The target is a 2Fe-2S iron-sulfur cluster binding domain protein from Candidatus Micrarchaeota. Its binding site consists mostly of loops, which present small polar residues, cysteines and a leucine, with charged and aromatic side chains nearby. The binder is a nanobody.

Target sequence: MAKVTVKNDNQTVEVPDGSLLAELDGKTSILFACKSGSCGSCKCKVLEGKENLEPPNDVEQSGLATFGTDPEDRLLCVAKIKKGSVKVEY

Starting nanobody: DVQLVESGGGLVQAGGSLRVSCAASGRTSNIHADGWFRQAPGKEREFVAAIRVSSGITYYADSVKGRFTISRDSAKNTVYLQMNSLKPEDTAVYYCAAFVRKTDPYTGSVYQETYWGQGTQVTVSS

Co-folded model of the target and the binder:
């Protein structure tokens, strides 16, 4: 099981290895308004464990070009966690 | 529970403006974001705009960016959508959403529930 810690909630949620992080919708306070990477609501700064995420795909790269302000930003609705732990803040 | 009541919908000519409002009542202290969604006949409900309560950060669908503005009056627990430069393709039922942060009293887990209004019709004539 992979683990996602949401600093804003002071909470860790478990998801299967390889999961799309849109699966966090409703299980945390992260907003997944559009779920397509096009609105930026799911943008989080990765505080720890960025190596445990799959690199951004083309959809995420396009969204980050528009909404990203930090090299550590990811759009969680279109990101996958490989394994291990990640800590995010929105 | 949170109850949401939309108002301000109507008929407007293309190029015109309209403001829709959503008043929240009930246990409103746990609303952490508000949103607007819309649904045209035969289409899926689509995201329009959202605003975070604490930070005021706003998010917009590409199709409305630059034309629509979401805002919030915290004293009234009311969220607004100012719609400018309206187009016929903006015709839809507009739904207010409240994203409520909750804690499960038994597990202590944080989760989010979404509450919806009944919708208000916006019709843009050519």
């Amino acid at each position: 099981m992979a683990k996602v810690t949401v600093k804003n909630d002071n909470q860790t949620v478990e998801v299967p290895d390889g999961s799309l992080l849109a699966e966090l919708d409703g299980k945390t306070s992260i907003l997944f308004a559009c779920k397509s990477g096009s609105c930026g609501s799911c943008k989080c700064k990765v505080l720890e464990g960025k190596e445990n995420l799959e690199p951004p795909n083309d959809v995420e790269q396009s969204g980050l070009a528009t909404f990203g302000t930090d090299p550590e930003d990811r759009l969680l609705c279109v990101a996958k966690i490989k394994k291990g732990s990640v800590k995010v803040e929105y | 529970d949170v109850q949401l009541v939309e108002s301000g919908g109507g008929l407007v000519q293309a190029g015109g403006s309209l403001r829709v409002s959503c008043a929240a009542s009930g246990r409103t202290s746990n609303i952490h974001a508000d949103g607007w969604f819309r649904q045209a006949p035969g289409k899926e409900r689509e995201f329009v705009a959202a605003i975070r309560v604490s930070s005021g950060i706003t998010y917009y669908a590409d199709s409305v960016k630059g034309r629509f503005t979401i805002s919030r009056d915290s004293a009234k627990n009311t969220v607004y959508l100012q719609m400018n430069s309206l187009k016929p393709e903006d015709t839809a039922v507009y739904y207010c959403a409240a994203f409520v942060r909750k804690t499960d009293p038994y597990t202590g887990s944080v989760y989010q529930e979404t509450y919806w209004g009944q919708g208000t019709q916006v019709t843009v004539s050519s």

Residues are numbered sequentially along each chain, without an antibody numbering scheme. Every structure and every effect of an edit described here is computed, and none has been measured.

In the starting complex, the nanobody's CDR1 loop meets the target's Ser29, Leu31 and Tyr90. CDR2 reaches Leu31, Gly40, Ser41 and Tyr90, while CDR3 touches Asp9, Gln11, Gly26, Ser29 and Leu31. The nanobody's framework residue Phe47 rests on the target's Ala33, Cys34 and Cys39. Each round edits the best design so far, initially the starting nanobody.

## Round 1: Tyr59→Leu

The nanobody's Tyr59, in CDR2, lies against the target's Leu31, Gly40 and Ser41. One would expect the Tyr59→Leu variant to bind more weakly than the starting design. Leucine retains only the Ser41 contact, probably because its shorter, branched side chain cannot cover the surface that a flat ring does.

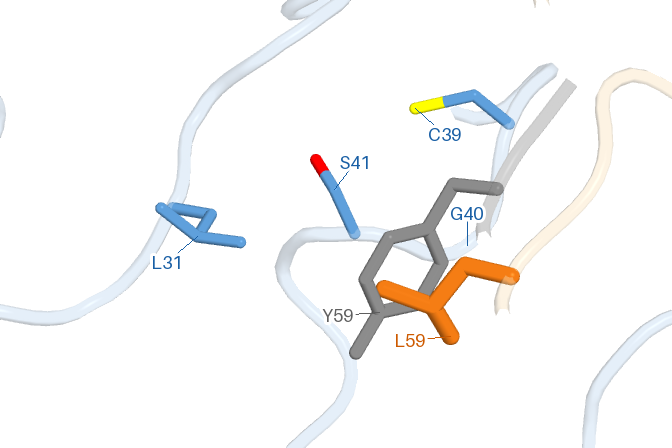
Tyr59→Leu, with the old side chain in gray, the new one in orange and the target's Leu31, Cys39, Gly40 and Ser41 in blue. Each close-up shows one of several predicted models, with close polar atoms joined by dashes; the description keeps to bonds found in a majority of the models.

## Round 2: Arg101→Tyr

In CDR3, Arg101 forms a salt bridge with the target's Asp9 and touches Ser29. Relative to the starting design, Arg101→Tyr is predicted to bind worse. Tyrosine still touches Ser29 but forms no salt bridge, and the nanobody's His32 loses both its packing and its backbone hydrogen bond with that serine. A rigid ring here may disturb the neighboring contacts.

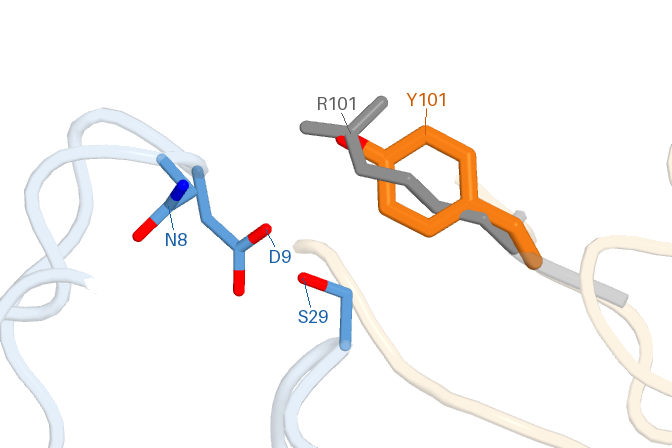
Arg101→Tyr near the target's Asn8, Asp9 and Ser29.

## Round 3: Tyr59→Ile

Isoleucine replaces the CDR2 tyrosine that spans the target's Leu31, Gly40 and Ser41. The prediction for Tyr59→Ile: a worse binder than the starting design. Like leucine, isoleucine reaches only Ser41, which suggests that hydrophobicity is insufficient without the breadth of a ring.

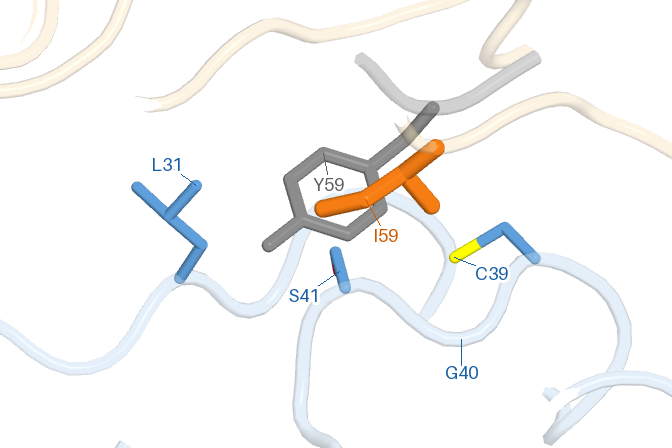
Tyr59→Ile beside the target's Leu31, Cys39, Gly40 and Ser41.

## Round 4: Phe99→Tyr

Phe99, in CDR3, rests on the target's Leu31, and the edit adds a hydroxyl to its ring. The Phe99→Tyr variant is expected to bind more tightly than the starting design, and it becomes the best design so far. Tyrosine preserves the ring's packing against Leu31. No new bond to the target appears, so the contacts leave the gain unexplained.

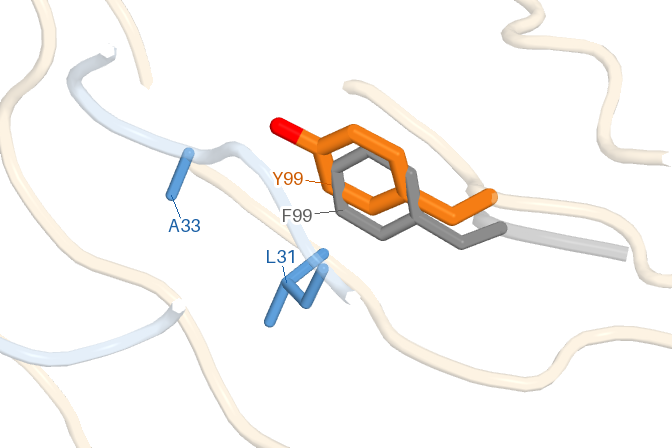
Phe99→Tyr beside the target's Leu31 and Ala33.

## Round 5: Arg52→Gly

Arg52, in CDR2, hydrogen-bonds to the backbone of the target's Ser41 and lies against Leu31 and Tyr90. Relative to the best design so far, Arg52→Gly is predicted to bind far worse. The complex has no reliable predicted arrangement, so new contacts cannot be assigned. Removing the side chain presumably sacrifices both its packing and its hydrogen bond.

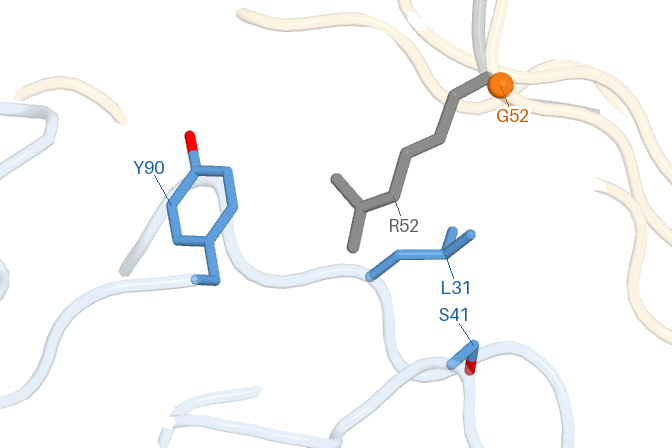
Arg52→Gly with the target's Leu31, Ser41 and Tyr90.

## Round 6: Val110→Arg

Val110, in CDR3, sits against the target's Asp9 and makes a backbone hydrogen bond to Gln11. The forecast for Val110→Arg: a much worse binder than the best design so far. The nanobody can no longer be placed with confidence. Although arginine could in principle pair with Asp9, a long, charged chain may fit poorly where the chains approach so closely.

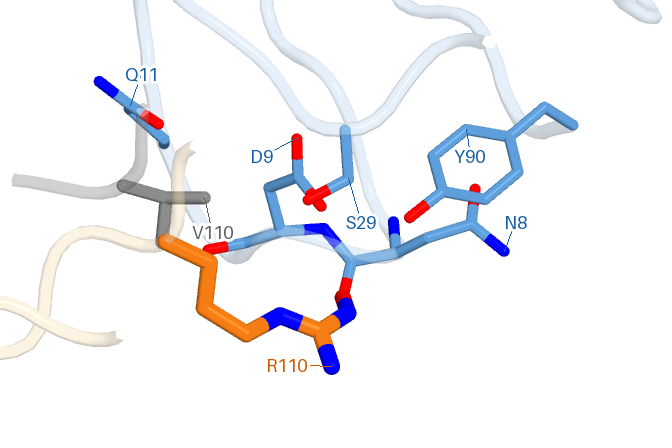
Val110→Arg with the target's Asn8, Asp9, Gln11, Ser29 and Tyr90.

## Round 7: Tyr99→Leu

Leucine takes the place of the CDR3 ring that covers the target's Leu31. One would expect the Tyr99→Leu variant to bind far more weakly than the best design so far. The new side chain only grazes Leu31. Phenylalanine and tyrosine both pack there, so the position probably needs an aromatic ring's reach.

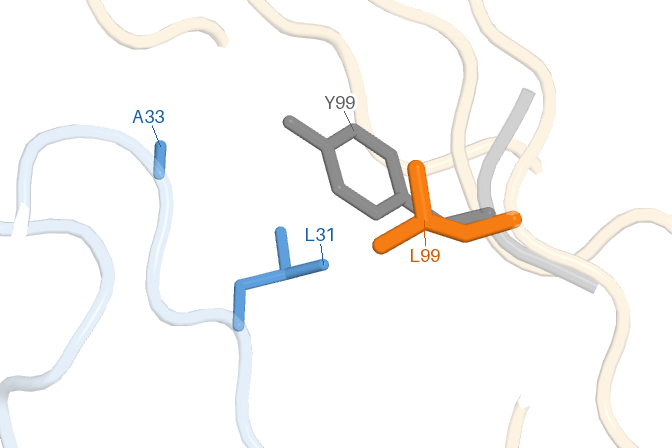
Tyr99→Leu beside the target's Leu31 and Ala33.

## Round 8: Val110→Phe

This edit enlarges the CDR3 valine that touches the target's Asp9 and bonds through the backbone to Gln11. Relative to the best design so far, Val110→Phe is predicted to bind much worse. Phenylalanine keeps both interactions and adds packing against Gln11, so lost contacts do not account for the result. Its bulk may strain the local fit.

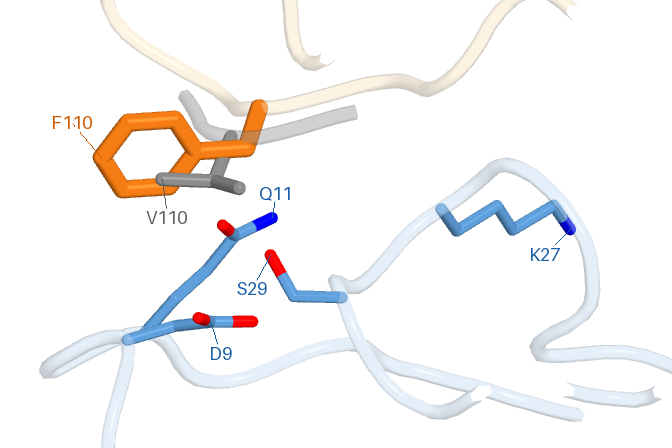
Val110→Phe with the target's Asp9, Gln11, Lys27 and Ser29.

## Round 9: Tyr59→Phe

In the current complex, the nanobody's Tyr59 touches the target's Leu31, Cys39, Gly40 and Ser41. The computed outcome of removing its hydroxyl: a better binder, which joins Phe59 to Tyr99 in the best design so far. Phenylalanine gives up Cys39 but still covers Leu31, Gly40 and Ser41, as neither leucine nor isoleucine did. The ring seems to supply the useful packing, while the hydroxyl may have been costly to bury without a partner.

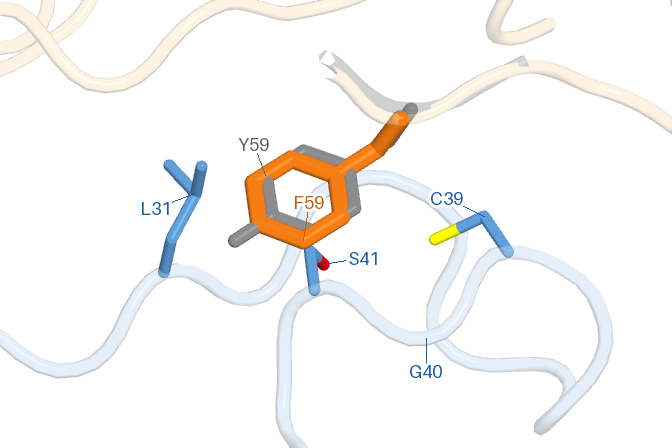
Tyr59→Phe beside the target's Leu31, Cys39, Gly40 and Ser41.

## Round 10: Arg101→Trp

Tryptophan replaces the CDR3 arginine that pairs with the target's Asp9 and touches Ser29. One would expect the Arg101→Trp variant to bind far more weakly than the best design so far. No dependable binding geometry emerges. Together with the milder setback from tyrosine, this suggests that larger rings are increasingly hard to accommodate here.

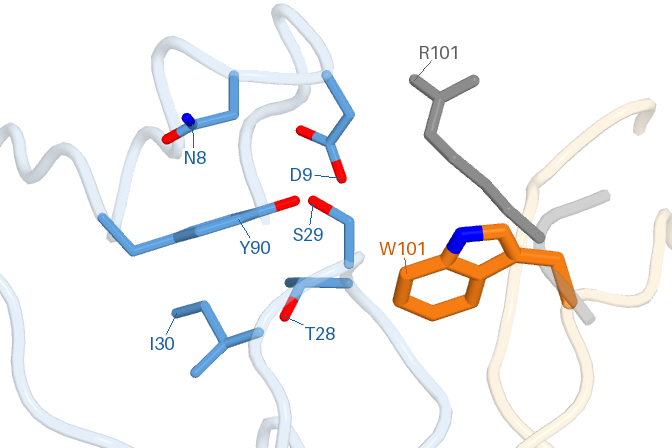
Arg101→Trp with the target's Asn8, Asp9, Thr28, Ser29, Ile30 and Tyr90.

## Round 11: Arg52→Ile

The nanobody's Arg52 now contacts the target's Tyr90 and hydrogen-bonds to the Ser41 backbone. Relative to the best design so far, Arg52→Ile is expected to bind far worse. As with glycine, the placement of the nanobody is uncertain. Isoleucine restores some bulk, but it lacks arginine's length and hydrogen-bond donors, either of which may be needed.

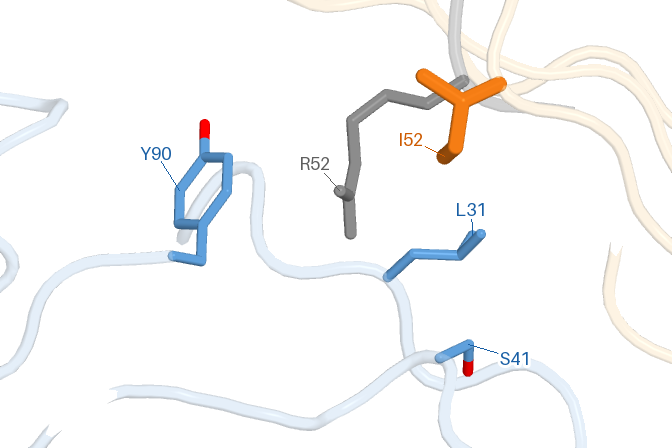
Arg52→Ile with the target's Leu31, Ser41 and Tyr90.

## Round 12: Val110→Thr

Threonine swaps a methyl for a hydroxyl on the CDR3 valine beside the target's Asp9 and Gln11. The prediction for Val110→Thr: a far worse binder than the best design so far. The modelled complex is too uncertain to interpret. Because the two residues have nearly the same shape, valine's nonpolar character probably matters as well as its size.

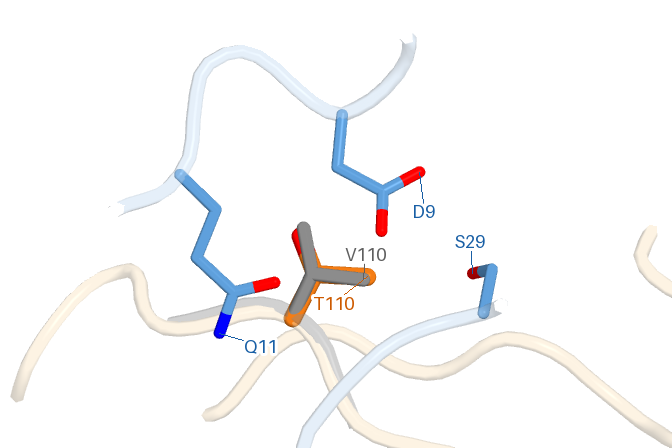
Val110→Thr with the target's Asp9, Gln11 and Ser29.

## Round 13: Arg101→Glu

This edit reverses the charge of the CDR3 residue that bridges to the target's Asp9 and touches Ser29. The Arg101→Glu variant is expected to bind more weakly than the best design so far. Glutamate no longer packs against Ser29 and brings a negative charge close to Asp9. Repulsion between the carboxylates is a likely cause.

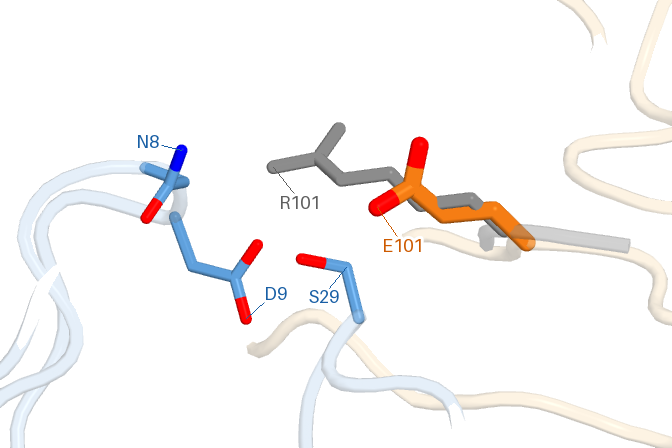
Arg101→Glu near the target's Asn8, Asp9 and Ser29.

## Round 14: Val110→Asn

The nanobody's Val110, with its contact to the target's Asp9 and backbone bond to Gln11, becomes a small amide. Relative to the best design so far, Val110→Asn is predicted to bind much worse. No trustworthy arrangement is found. Asparagine is compact, but its polar end seems a poor substitute for valine's methyl groups.

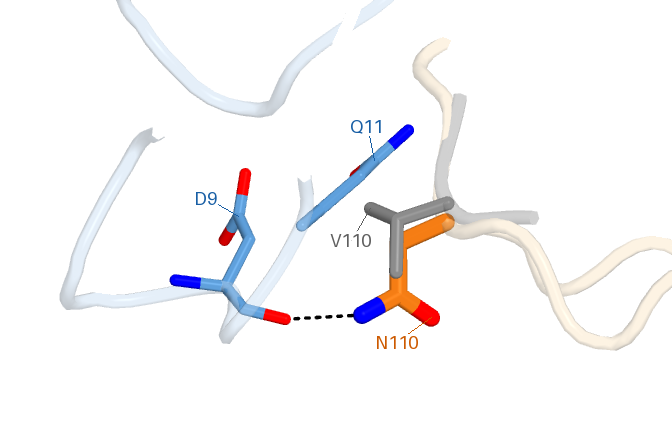
Val110→Asn with the target's Asp9 and Gln11.

## Round 15: Gln112→Arg

Gln112, in CDR3, lies against the target's Gly26, and their backbones share a hydrogen bond. The forecast for Gln112→Arg: a worse binder than the best design so far. Arginine preserves both interactions and adds a salt bridge to the target's Asp25, so the contacts do not explain the decline. In general, a surface ion pair need not repay the cost of displacing water and restraining a flexible side chain.

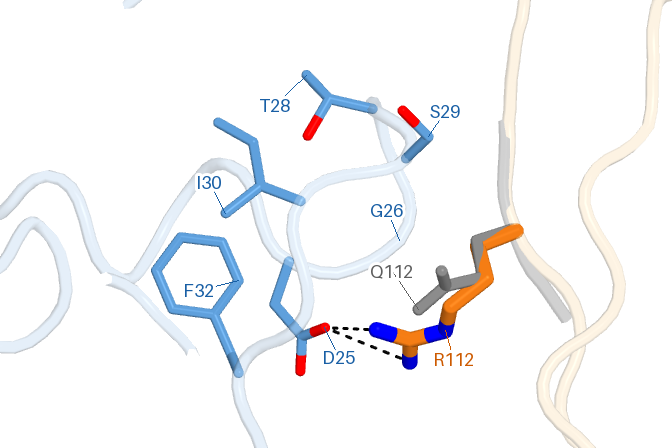
Gln112→Arg with the target's Asp25, Gly26, Thr28, Ser29, Ile30 and Phe32.

## Round 16: Arg52→Lys

Lysine keeps the positive charge of the CDR2 arginine that contacts the target's Tyr90 and the Ser41 backbone. One would expect the Arg52→Lys variant to bind far more weakly than the best design so far. Lysine loses both contacts and settles against Leu31.

Elsewhere, the nanobody's His32 loses its packing with the target's Tyr90 and its hydrogen bond to the Ser29 backbone. The nanobody's Phe59 gains a contact with Cys39 and its Arg101 a hydrogen bond to Ser29, apparently without compensating. Arginine's reach and flat guanidinium group seem to matter beyond its charge.

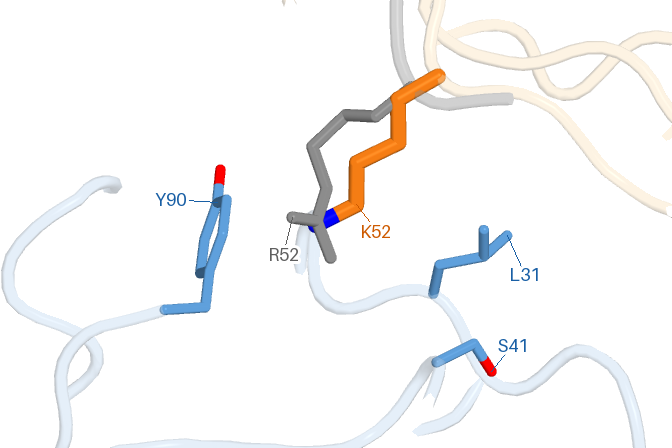
Arg52→Lys with the target's Leu31, Ser41 and Tyr90.

## Round 17: Val110→Gln

Glutamine replaces the CDR3 valine that touches the target's Asp9 and bonds through the backbone to Gln11. Relative to the best design so far, Val110→Gln is expected to bind far worse. The complex again lacks a credible geometry. Glutamine is both longer and more polar than valine, two properties that this position appears to tolerate poorly.

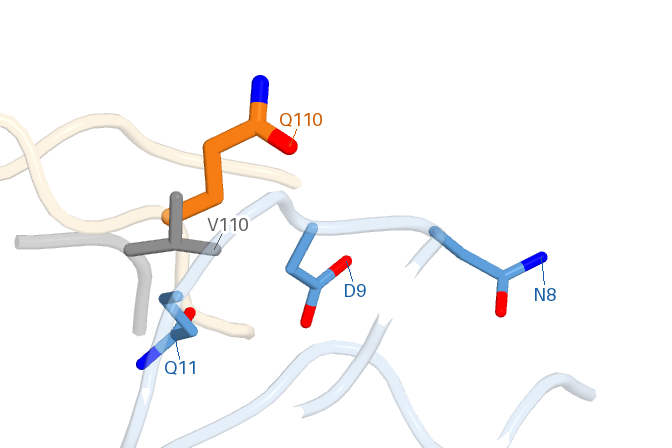
Val110→Gln with the target's Asn8, Asp9 and Gln11.

## Round 18: Arg101→Leu

Leucine replaces the CDR3 arginine that touches the target's Ser29 and forms a salt bridge with Asp9. The computed outcome of Arg101→Leu: a better binder than the best design so far, and the edit is kept. Leucine maintains the Ser29 contact, although the salt bridge disappears and the nanobody's Phe59 loses touch with the target's Leu31.

The contacts alone do not explain the gain, but the salt bridge is evidently dispensable. A modest nonpolar side chain may fit beside Ser29 without the bulk of a ring, the repulsion of glutamate or the cost of stripping water from arginine.

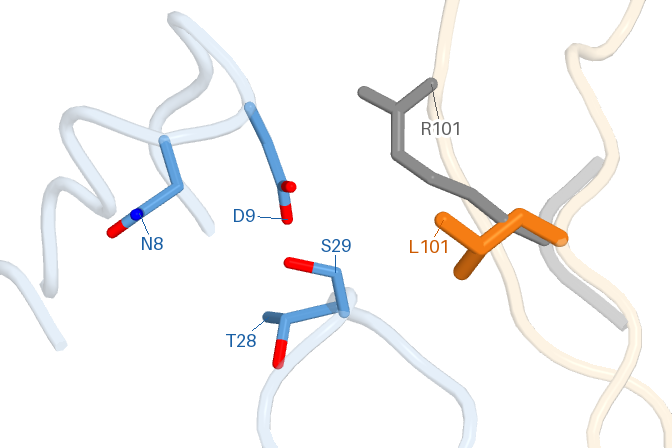
Arg101→Leu near the target's Asn8, Asp9, Thr28 and Ser29.

## The resulting design

The best design overall carries Tyr59→Phe/Phe99→Tyr/Arg101→Leu. It is predicted to bind far better than the starting nanobody, and its interface is modelled with confidence.

Final nanobody: DVQLVESGGGLVQAGGSLRVSCAASGRTSNIHADGWFRQAPGKEREFVAAIRVSSGITFYADSVKGRFTISRDSAKNTVYLQMNSLKPEDTAVYYCAAYVLKTDPYTGSVYQETYWGQGTQVTVSS

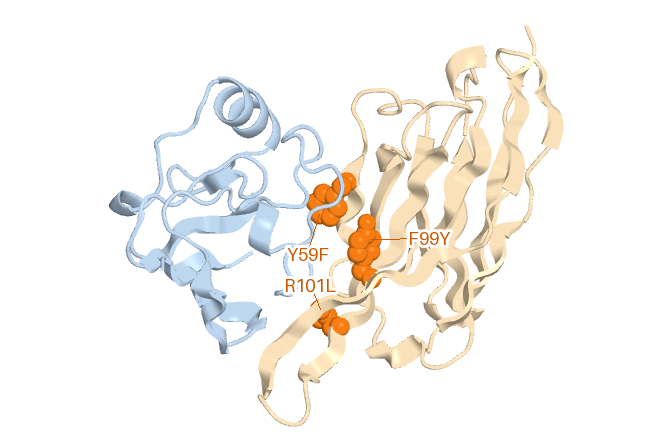
The whole final complex, with the target in pale blue, the nanobody in pale orange and the side chains that differ from the start as orange spheres.

The predictions favor aromatic rings at two nanobody positions: tyrosine at 99, against the target's Leu31, and phenylalanine at 59, which finally lies over Cys39, Gly40 and Ser41. The branched aliphatic replacements tried at these positions make less contact and fare worse. At nanobody position 101, beside the target's Ser29, the predictions favor leucine over arginine and disfavor rings or a negative charge.

The nanobody's Arg52 and Val110 appear the least tolerant of change. Arg52 retains only its contact with the target's Tyr90 in the final model, yet even lysine is a poor predicted substitute. Val110, beside the target's Asp9 and Gln11, seems to need both small size and nonpolar character. Glutamine is preferred to arginine at nanobody position 112, against the target's Gly26.

The nanobody's His32, Ala33 and Phe47 also carry the interface, though their preferences are untested. His32 meets the target's Ser29, Leu31 and Tyr90, Ala33 touches Leu31, and Phe47 covers the target's Ala33, Cys34 and Cys39. Overall, the predictions favor closely fitted side chains and intact backbone hydrogen bonds, and they argue against adding bulk or charge merely to gain another contact.